The binder covered one face of a helix on a bacterial RelE/ParE family toxin from a type II toxin-antitoxin system. This face is a strip of isoleucine and methionine side chains, bordered by polar and charged residues and flanked by loops.

Target sequence: MIRSYRDRQARRIAERRRVRKFPEDIQIRAQIKLMILNNAKSLEDLRKPPGNRLEALTGDRTGQHSIRINDQWRICFVWSGEDAYDVEIVDYH

Starting nanobody (VHH) sequence: QLQLVESGGGLVQAGGSMRLSCAASRNTFDLLVGWHRQAPGKQRELVAKIYQQYSDYADSVKGRFTISRDNTKNTVYLQMNSLKVEDTAVYYCAALDVERMKTYWGQGTQVTVSS

This is the structural model for those sequences.
């Protein structure tokens, strides 16, 4: 379950509020991915569907994981217990 | 070309129950369907959403409301239990078609909770 968001934009998208900064197709796809994240009870649940490409992050994001919205955009989060924290939508060029 | 028709609203006493229906003109399994509500003078807010096997709820309704789907009837339901006066609003069904990048809205149904 999602317990917190790192940015307002991710929370707004989860609530189906418009965010003009993000491409429209990204906002729509992110709504689905955030729903999957909120329903997950473990990291293993996030390996399905395989297009999520669940990844443990490194460097400045050590301690985080990501799932992909597409080849460029990701949802980053901290996983603890059965919950996701500091959920953020990130542009990965 | 998706039509959504809400029904089941009306007047109910606080603590009561009510079920809303959102009838769609086609199958909604691959659509993100949500119930939204708008009280007078307030912004429209998401109440519950369903996509395939996944469902999510606003914090204000968790444990009281249940979203469900009958795929054979192209209908999404919102079961509302333990209703409070603050649940009074017009309830709208919305469906998001990711492939067409389009959101479709119903006309709304009034829910009035009296104390």
């Amino acid at each position: 379950m999602i317990r917190s968001y790192r940015d307002r934009q991710a929370r707004r998208i989860a609530e189906r509020r418009r965010v003009r900064k993000f491409p429209e197709d990204i906002q729509i796809r992110a709504q689905i991915k955030l729903m999957i994240l909120n329903n997950a009870k473990s990291l293993e649940d996030l390996r399905k569907p395989p297009g999520n490409r669940l990844e443990a992050l490194t460097g400045d994001r050590t301690g985080q994981h990501s799932i992909r919205i597409n080849d460029q955009w990701r949802i980053c989060f901290v996983w603890s217990g059965e919950d996701a924290y500091d959920v953020e939508i990130v542009d990965y060029h | 070309q998706l039509q959504l028709v809400e029904s089941g609203g009306g007047l109910v006493q606080a603590g009561g129950s009510m079920r809303l229906s959102c009838a769609a003109s086609r199958n909604t399994f691959d659509l993100l369907v949500g119930w939204h509500r708008q009280a007078p003078g307030k912004q429209r807010e998401l109440v519950a959403k369903i996509y395939q096997q996944y469902s999510d709820y606003a914090d204000s309704v968790k444990g009281r409301f249940t979203i469900s789907r009958d795929n054979t009837k192209n209908t999404v339901y919102l079961q509302m239990n333990s209703l409070k006066v603050e649940d009074t609003a017009v309830y709208y069904c919305a469906a998001l078609d990711v492939e067409r990048m389009k959101t479709y809205w119903g006309q709304g149904t009034q829910v009035t909770v009296s104390s």

Numbering is sequential along each chain and follows no antibody scheme. The target's Ile28, Ile32, Met35 and Ile36 formed the strip, with Glu24 and Asp25 at one end, Asn39 at the other, and Arg16, Lys48 and Pro49 in nearby loops. All structures and outcomes here were computed, so they are plausible predictions that no measurement has confirmed. Each candidate was made from, and compared with, the best design so far, called the working design.

## Candidate 1: positions 32 and 33

Swapping leucine 32 to tryptophan and valine 33 to tyrosine in CDR1 greatly reduced predicted binding. The binder's Leu32 had rested against the target's Arg16, Gln31 and Met35, with a backbone hydrogen bond to Arg16, while Val33 only grazed that arginine. The candidate could not be placed reliably, perhaps because two large rings did not fit there.

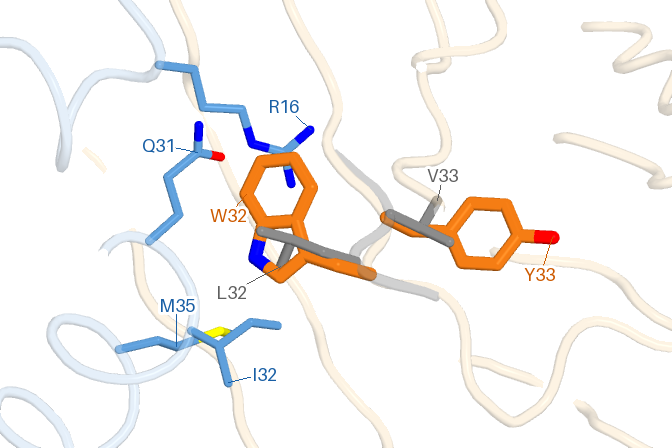
Leucine 32 to tryptophan and valine 33 to tyrosine, overlaid on the earlier pose, with old side chains gray, new ones orange, and target Arg16, Gln31, Ile32 and Met35 blue. The close-ups each come from a single predicted structure, whose polar contacts are dashed; the text goes by what most predictions agree on, which may be fewer bonds.

## Candidate 2: positions 55 and 58

Swapping serine 55 to threonine and alanine 58 to aspartate in CDR2 improved predicted binding. Thr55 kept the backbone hydrogen bond to the target's Asn39, and Asp58 had no consistent partner in this model. The target's Arg16 left the binder's Leu32 and His36 to lie near Leu46 and Lys49. An added negative charge may have suited that arginine, although neither swap was tested alone. Both entered the working design.

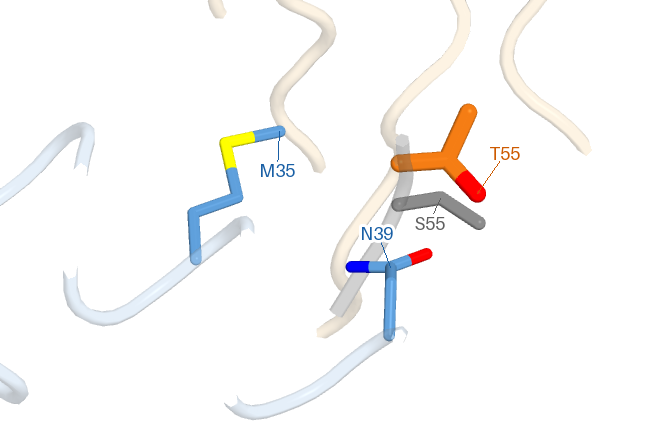
Serine 55 to threonine, with target Met35 and Asn39.

## Candidate 3: positions 32 and 50

Leucine 32 to valine, with isoleucine 50 to alanine, was inferior by the score. The shorter Val32 touched the target's Ile32 instead of Met35, and Ala50 lost a faint contact with that methionine. The binder's Leu96 and Val98 also came away from the target's Ile28, suggesting a looser fit along the strip.

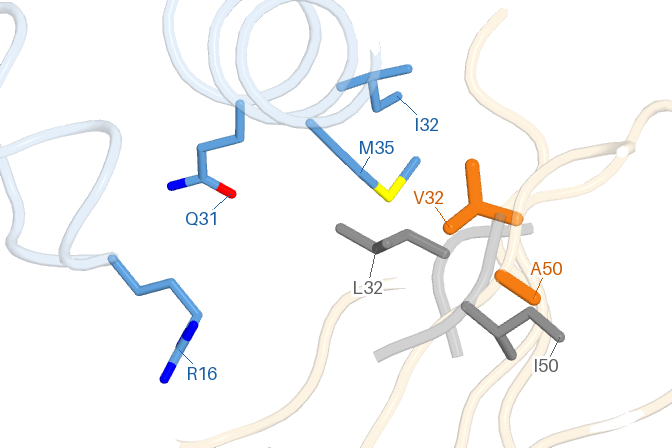
Leucine 32 to valine and isoleucine 50 to alanine, with target Arg16, Gln31, Ile32 and Met35.

## Candidate 4: positions 31 and 96

For leucine 31 to tryptophan in CDR1 and leucine 96 to isoleucine in CDR3, the predicted effect was positive. Position 31 had no lasting target contact before or after, and position 96 stayed against the target's Ile28. The binder's Val98 gained contact with target Ile32, while its Met101 lost target Glu24. These small shifts did not clearly explain the gain. Both swaps were carried forward.

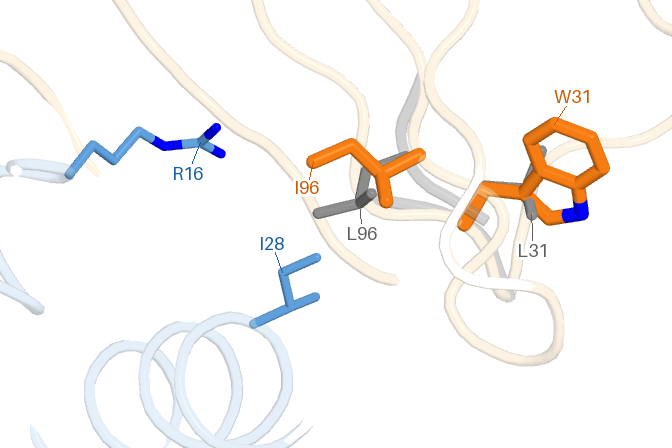
Leucine 96 to isoleucine and leucine 31 to tryptophan, with target Arg16 and Ile28.

## Candidate 5: positions 51 and 56

With tyrosine 51 to serine and aspartate 56 to serine, predicted binding was sharply reduced. The binder's Tyr51 had covered the target's Ile32 and Met35, and Asp56 had hydrogen bonded to target Asn38. Neither serine held a contact, and the nanobody took a different pose. A small polar side chain probably could not replace a ring on the hydrophobic strip, though the lost hydrogen bond may also have counted.

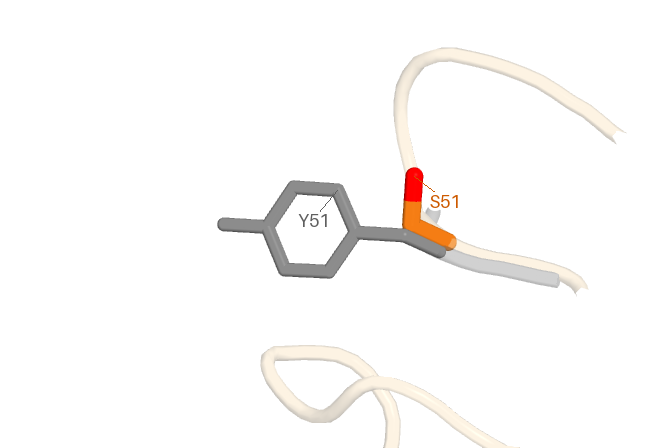
Tyrosine 51 to serine, with the old binder overlaid on the new pose and no target residue near enough to draw.

## Candidate 6: positions 54 and 98

Tyrosine 54 to asparagine and valine 98 to tyrosine had a strongly negative predicted effect. Asn54 still met the target's Met35, Ile36 and Asn39, and Tyr98 added target Arg29 to its contacts with Ile28 and Ile32. The binder's Ile96, however, lost target Ile28. So much was retained that the contacts explained the size of the drop poorly. Asparagine may have buried less surface, or the new ring may have crowded CDR3.

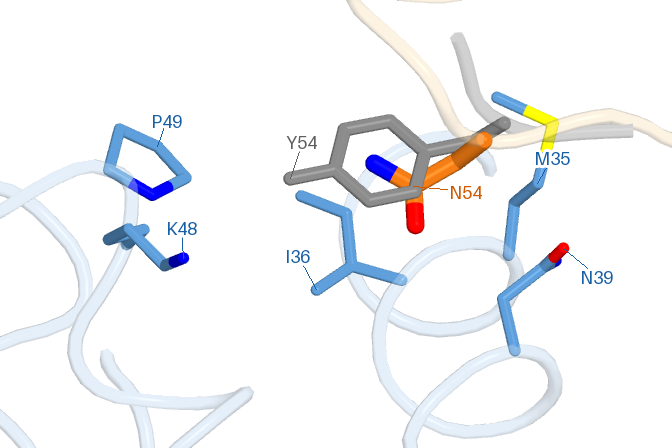
Tyrosine 54 to asparagine, with target Met35, Ile36, Asn39, Lys48 and Pro49.

## Candidate 7: positions 51 and 54

The candidate carrying tyrosine 51 to valine and tyrosine 54 to threonine was far inferior by the score. The two CDR2 rings had together spanned the target's Ile32, Met35, Ile36 and Asn39, and without them no dependable pose emerged. Short, branched side chains probably lacked the reach to cover this stretch.

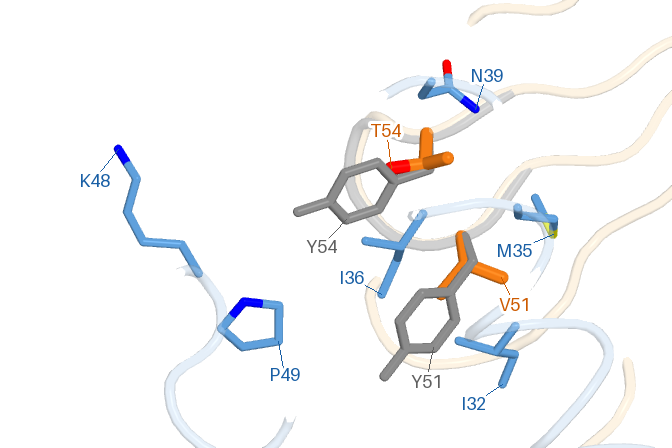
Tyrosine 54 to threonine and tyrosine 51 to valine, overlaid on the earlier pose, with target Ile32, Met35, Ile36, Asn39, Lys48 and Pro49.

## Candidate 8: positions 96 and 99

Isoleucine 96 to leucine, paired with glutamate 99 to proline, was superior by the score. Leu96 kept the contact with the target's Ile28, and Pro99, like the glutamate, only brushed target Arg29. The binder's Met101 regained target Glu24. Proline restricts the backbone and may have steadied CDR3, but its share could not be separated from leucine's. The working design took both swaps.

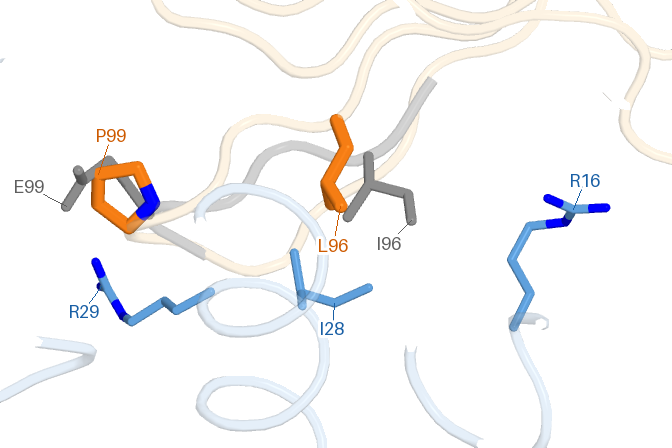
Isoleucine 96 to leucine and glutamate 99 to proline, with target Arg16, Ile28 and Arg29.

## Candidate 9: positions 54 and 96

Swapping tyrosine 54 to phenylalanine and leucine 96 to alanine reduced predicted binding by a wide margin. In the working design, Tyr54 now lay against the target's Ile36, Asn39 and Pro49 and hydrogen bonded to the backbone of its Lys48. Phenylalanine, which lacks the hydroxyl, lost both loop contacts. Ala96 still touched target Ile28, but the binder's Val98 no longer did, so both ends of the interface may have suffered.

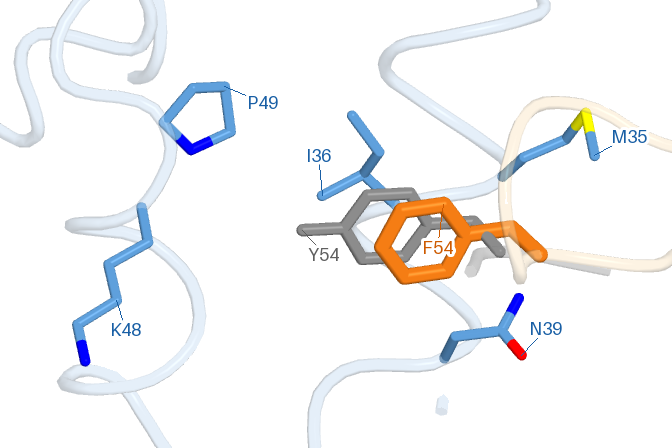
Tyrosine 54 to phenylalanine, with target Met35, Ile36, Asn39, Lys48 and Pro49.

## Candidate 10: positions 49 and 51

The predicted effect of lysine 49 to tryptophan with tyrosine 51 to isoleucine was strongly negative. The binder's Lys49 had leaned on the target's Met35, close to the like charge of Arg16, and Tyr51 had covered target Ile32. Although the possible repulsion was gone, the model found no convincing placement. Added bulk at 49, the missing ring at 51, or both could have been responsible.

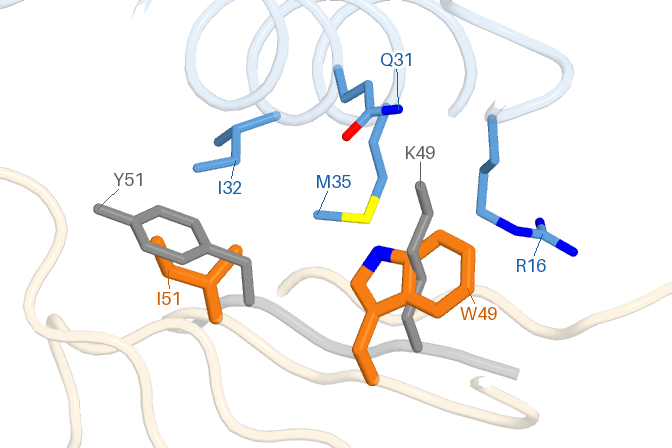
Lysine 49 to tryptophan and tyrosine 51 to isoleucine, with target Arg16, Gln31, Ile32 and Met35.

## Candidate 11: positions 55 and 58

Threonine 55 to serine and aspartate 58 to alanine reduced predicted binding. The backbone hydrogen bond from position 55 to the target's Asn39 survived. By this stage the working design's Asp58 formed a salt bridge with target Arg16, which alanine could not make. That loss was a likely cause, though the binder's Asp56 also slipped off target Met35.

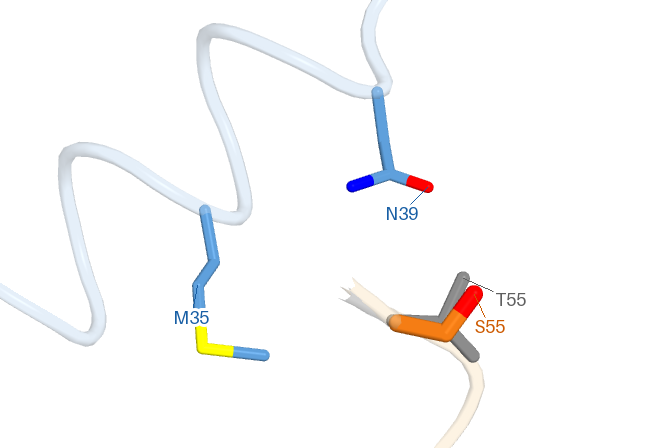
Threonine 55 to serine, with target Met35 and Asn39.

## Candidate 12: positions 54 and 96

Combining tyrosine 54 to phenylalanine with leucine 96 to isoleucine gave a negative predicted effect. Phe54 again lost the target's Lys48 and Pro49, and Ile96 made only glancing contact with target Ile28. The drop was smaller than in candidate 9, which differed only by having alanine at 96. A larger aliphatic side chain therefore seemed preferable there.

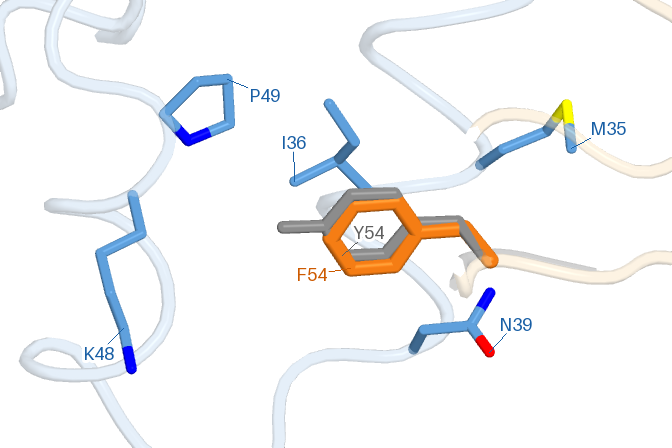
Tyrosine 54 to phenylalanine, beside target Met35, Ile36, Asn39, Lys48 and Pro49.

## Candidate 13: positions 31 and 58

With tryptophan 31 to tyrosine and aspartate 58 to alanine, the candidate was inferior by the score. Neither ring at 31 held a target contact. Ala58 gave up the salt bridge to the target's Arg16, which paired with the binder's Asp56 instead. That replacement may have offset only part of the loss.

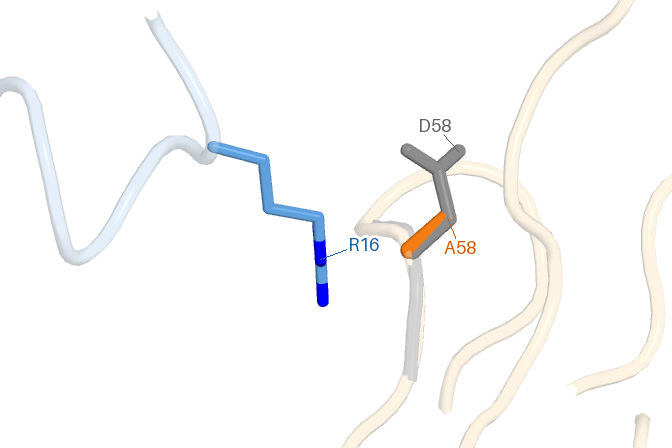
Aspartate 58 to alanine, with target Arg16.

## Candidate 14: positions 31 and 58

Tryptophan 31 to glutamate, together with aspartate 58 to alanine, greatly reduced predicted binding. The bridge to the target's Arg16 disappeared, this time without a substitute. Only position 31 distinguished this candidate from the previous one, so glutamate appeared less suitable there than tyrosine. Neither engaged the target, which suggested an indirect effect through loop shape or charge.

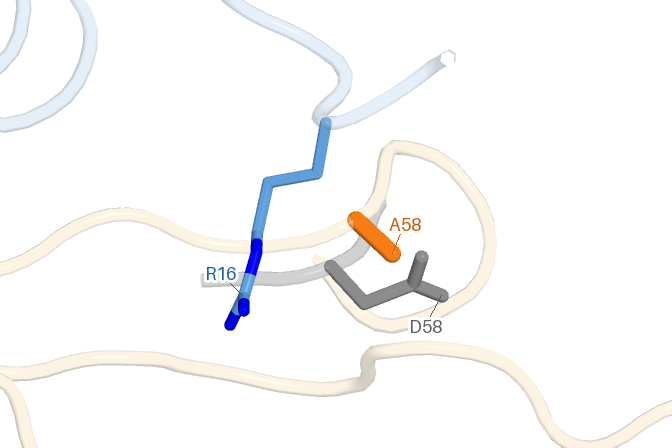
Aspartate 58 to alanine, beside target Arg16.

## Candidate 15: positions 54 and 56

Tyrosine 54 to serine plus aspartate 56 to glycine was far inferior by the score. The swaps removed the ring linking the target's helix to its Lys48 and Pro49 loop, as well as the side chain resting on target Met35. The pose became uncertain, plausibly because CDR2 had less surface to offer and glycine made it more flexible.

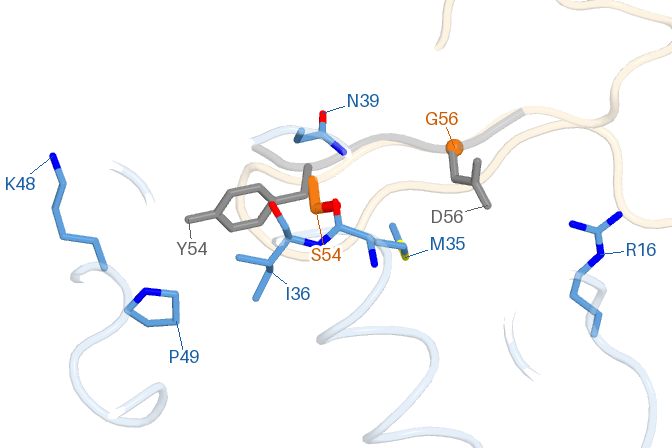
Tyrosine 54 to serine and aspartate 56 to glycine, overlaid on the earlier pose, with target Arg16, Met35, Ile36, Asn39, Lys48 and Pro49.

## Candidate 16: positions 50 and 58

For isoleucine 50 to leucine and aspartate 58 to serine, the predicted effect was negative. Position 50 skimmed the target's Met35 as before, while neutral Ser58 lost the salt bridge to target Arg16. The binder's Tyr51 and Tyr54 gained contact with that methionine, but its Asp56 lost it and Val98 left target Arg29. The missing charge was again the simplest explanation.

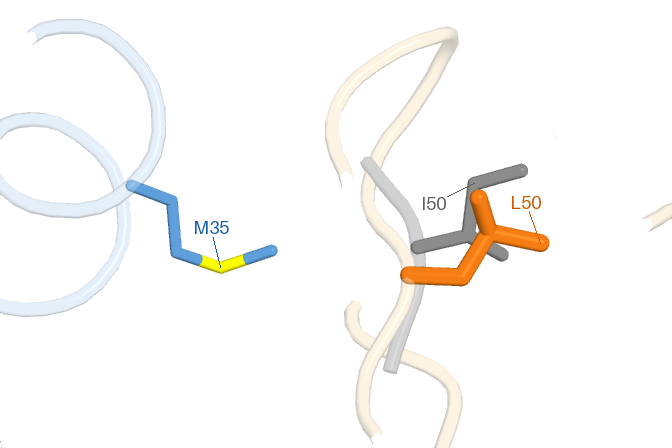
Isoleucine 50 to leucine, with target Met35.

## Candidate 17: positions 54 and 98

After swapping tyrosine 54 to phenylalanine and valine 98 to histidine, predicted binding was reduced. Phe54 lacked the hydrogen bond to the target's Lys48 and the contact with its Pro49. His98 kept target Ile28 and Ile32 but lost Arg29. The absent hydroxyl and a more polar residue on the strip could each have contributed.

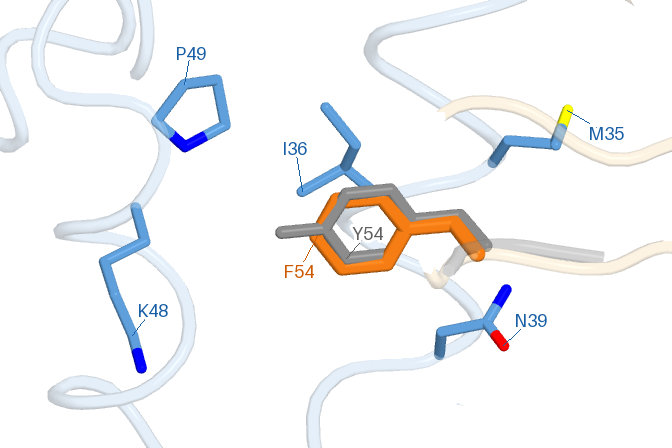
Tyrosine 54 to phenylalanine, shown with target Met35, Ile36, Asn39, Lys48 and Pro49.

## What the predictions favored

Candidate 8 was the best design overall, with predicted binding much improved over the start and a moderately confident modelled interface. It retained leucine 31 to tryptophan, serine 55 to threonine, alanine 58 to aspartate and glutamate 99 to proline, with position 96 back at leucine.

Final sequence: QLQLVESGGGLVQAGGSMRLSCAASRNTFDWLVGWHRQAPGKQRELVAKIYQQYTDYDDSVKGRFTISRDNTKNTVYLQMNSLKVEDTAVYYCAALDVPRMKTYWGQGTQVTVSS

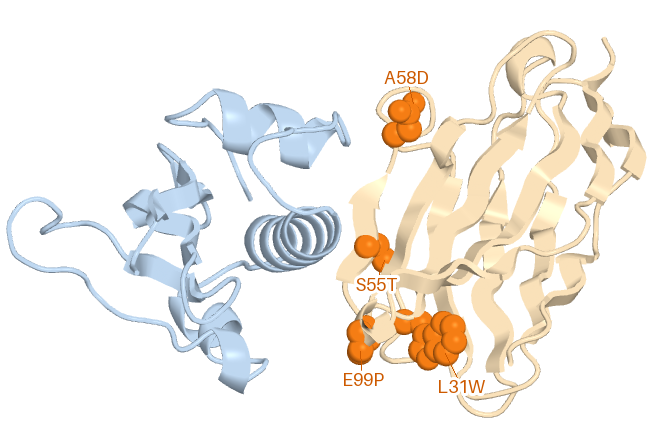
The final complex, with the target pale blue, the binder pale orange and side chains that differ from the start as orange spheres.

Because swaps came in pairs, preferences at single positions are inferences. The predictions favored covering the target's hydrophobic strip with two CDR2 tyrosines: Tyr51 on target Ile32, and Tyr54 on target Ile36 and Pro49, with a hydrogen bond to the Lys48 backbone. Aliphatic binder residues completed the cover, with Leu32 on target Met35 and Leu96, Val98 and Met101 around target Ile28.

At the polar edges, they favored an aspartate at binder position 58 for the target's Arg16, alongside Thr55 and its backbone bond to target Asn39. The binder's Trp31 and Pro99 accompanied gains with little or no direct contact. The changes to avoid in the binder, by these predictions, were replacing either tyrosine, neutralizing Asp58, trimming Asp56 or Leu96, placing glutamate at 31, and introducing large rings at 32, 33, 49 or 98.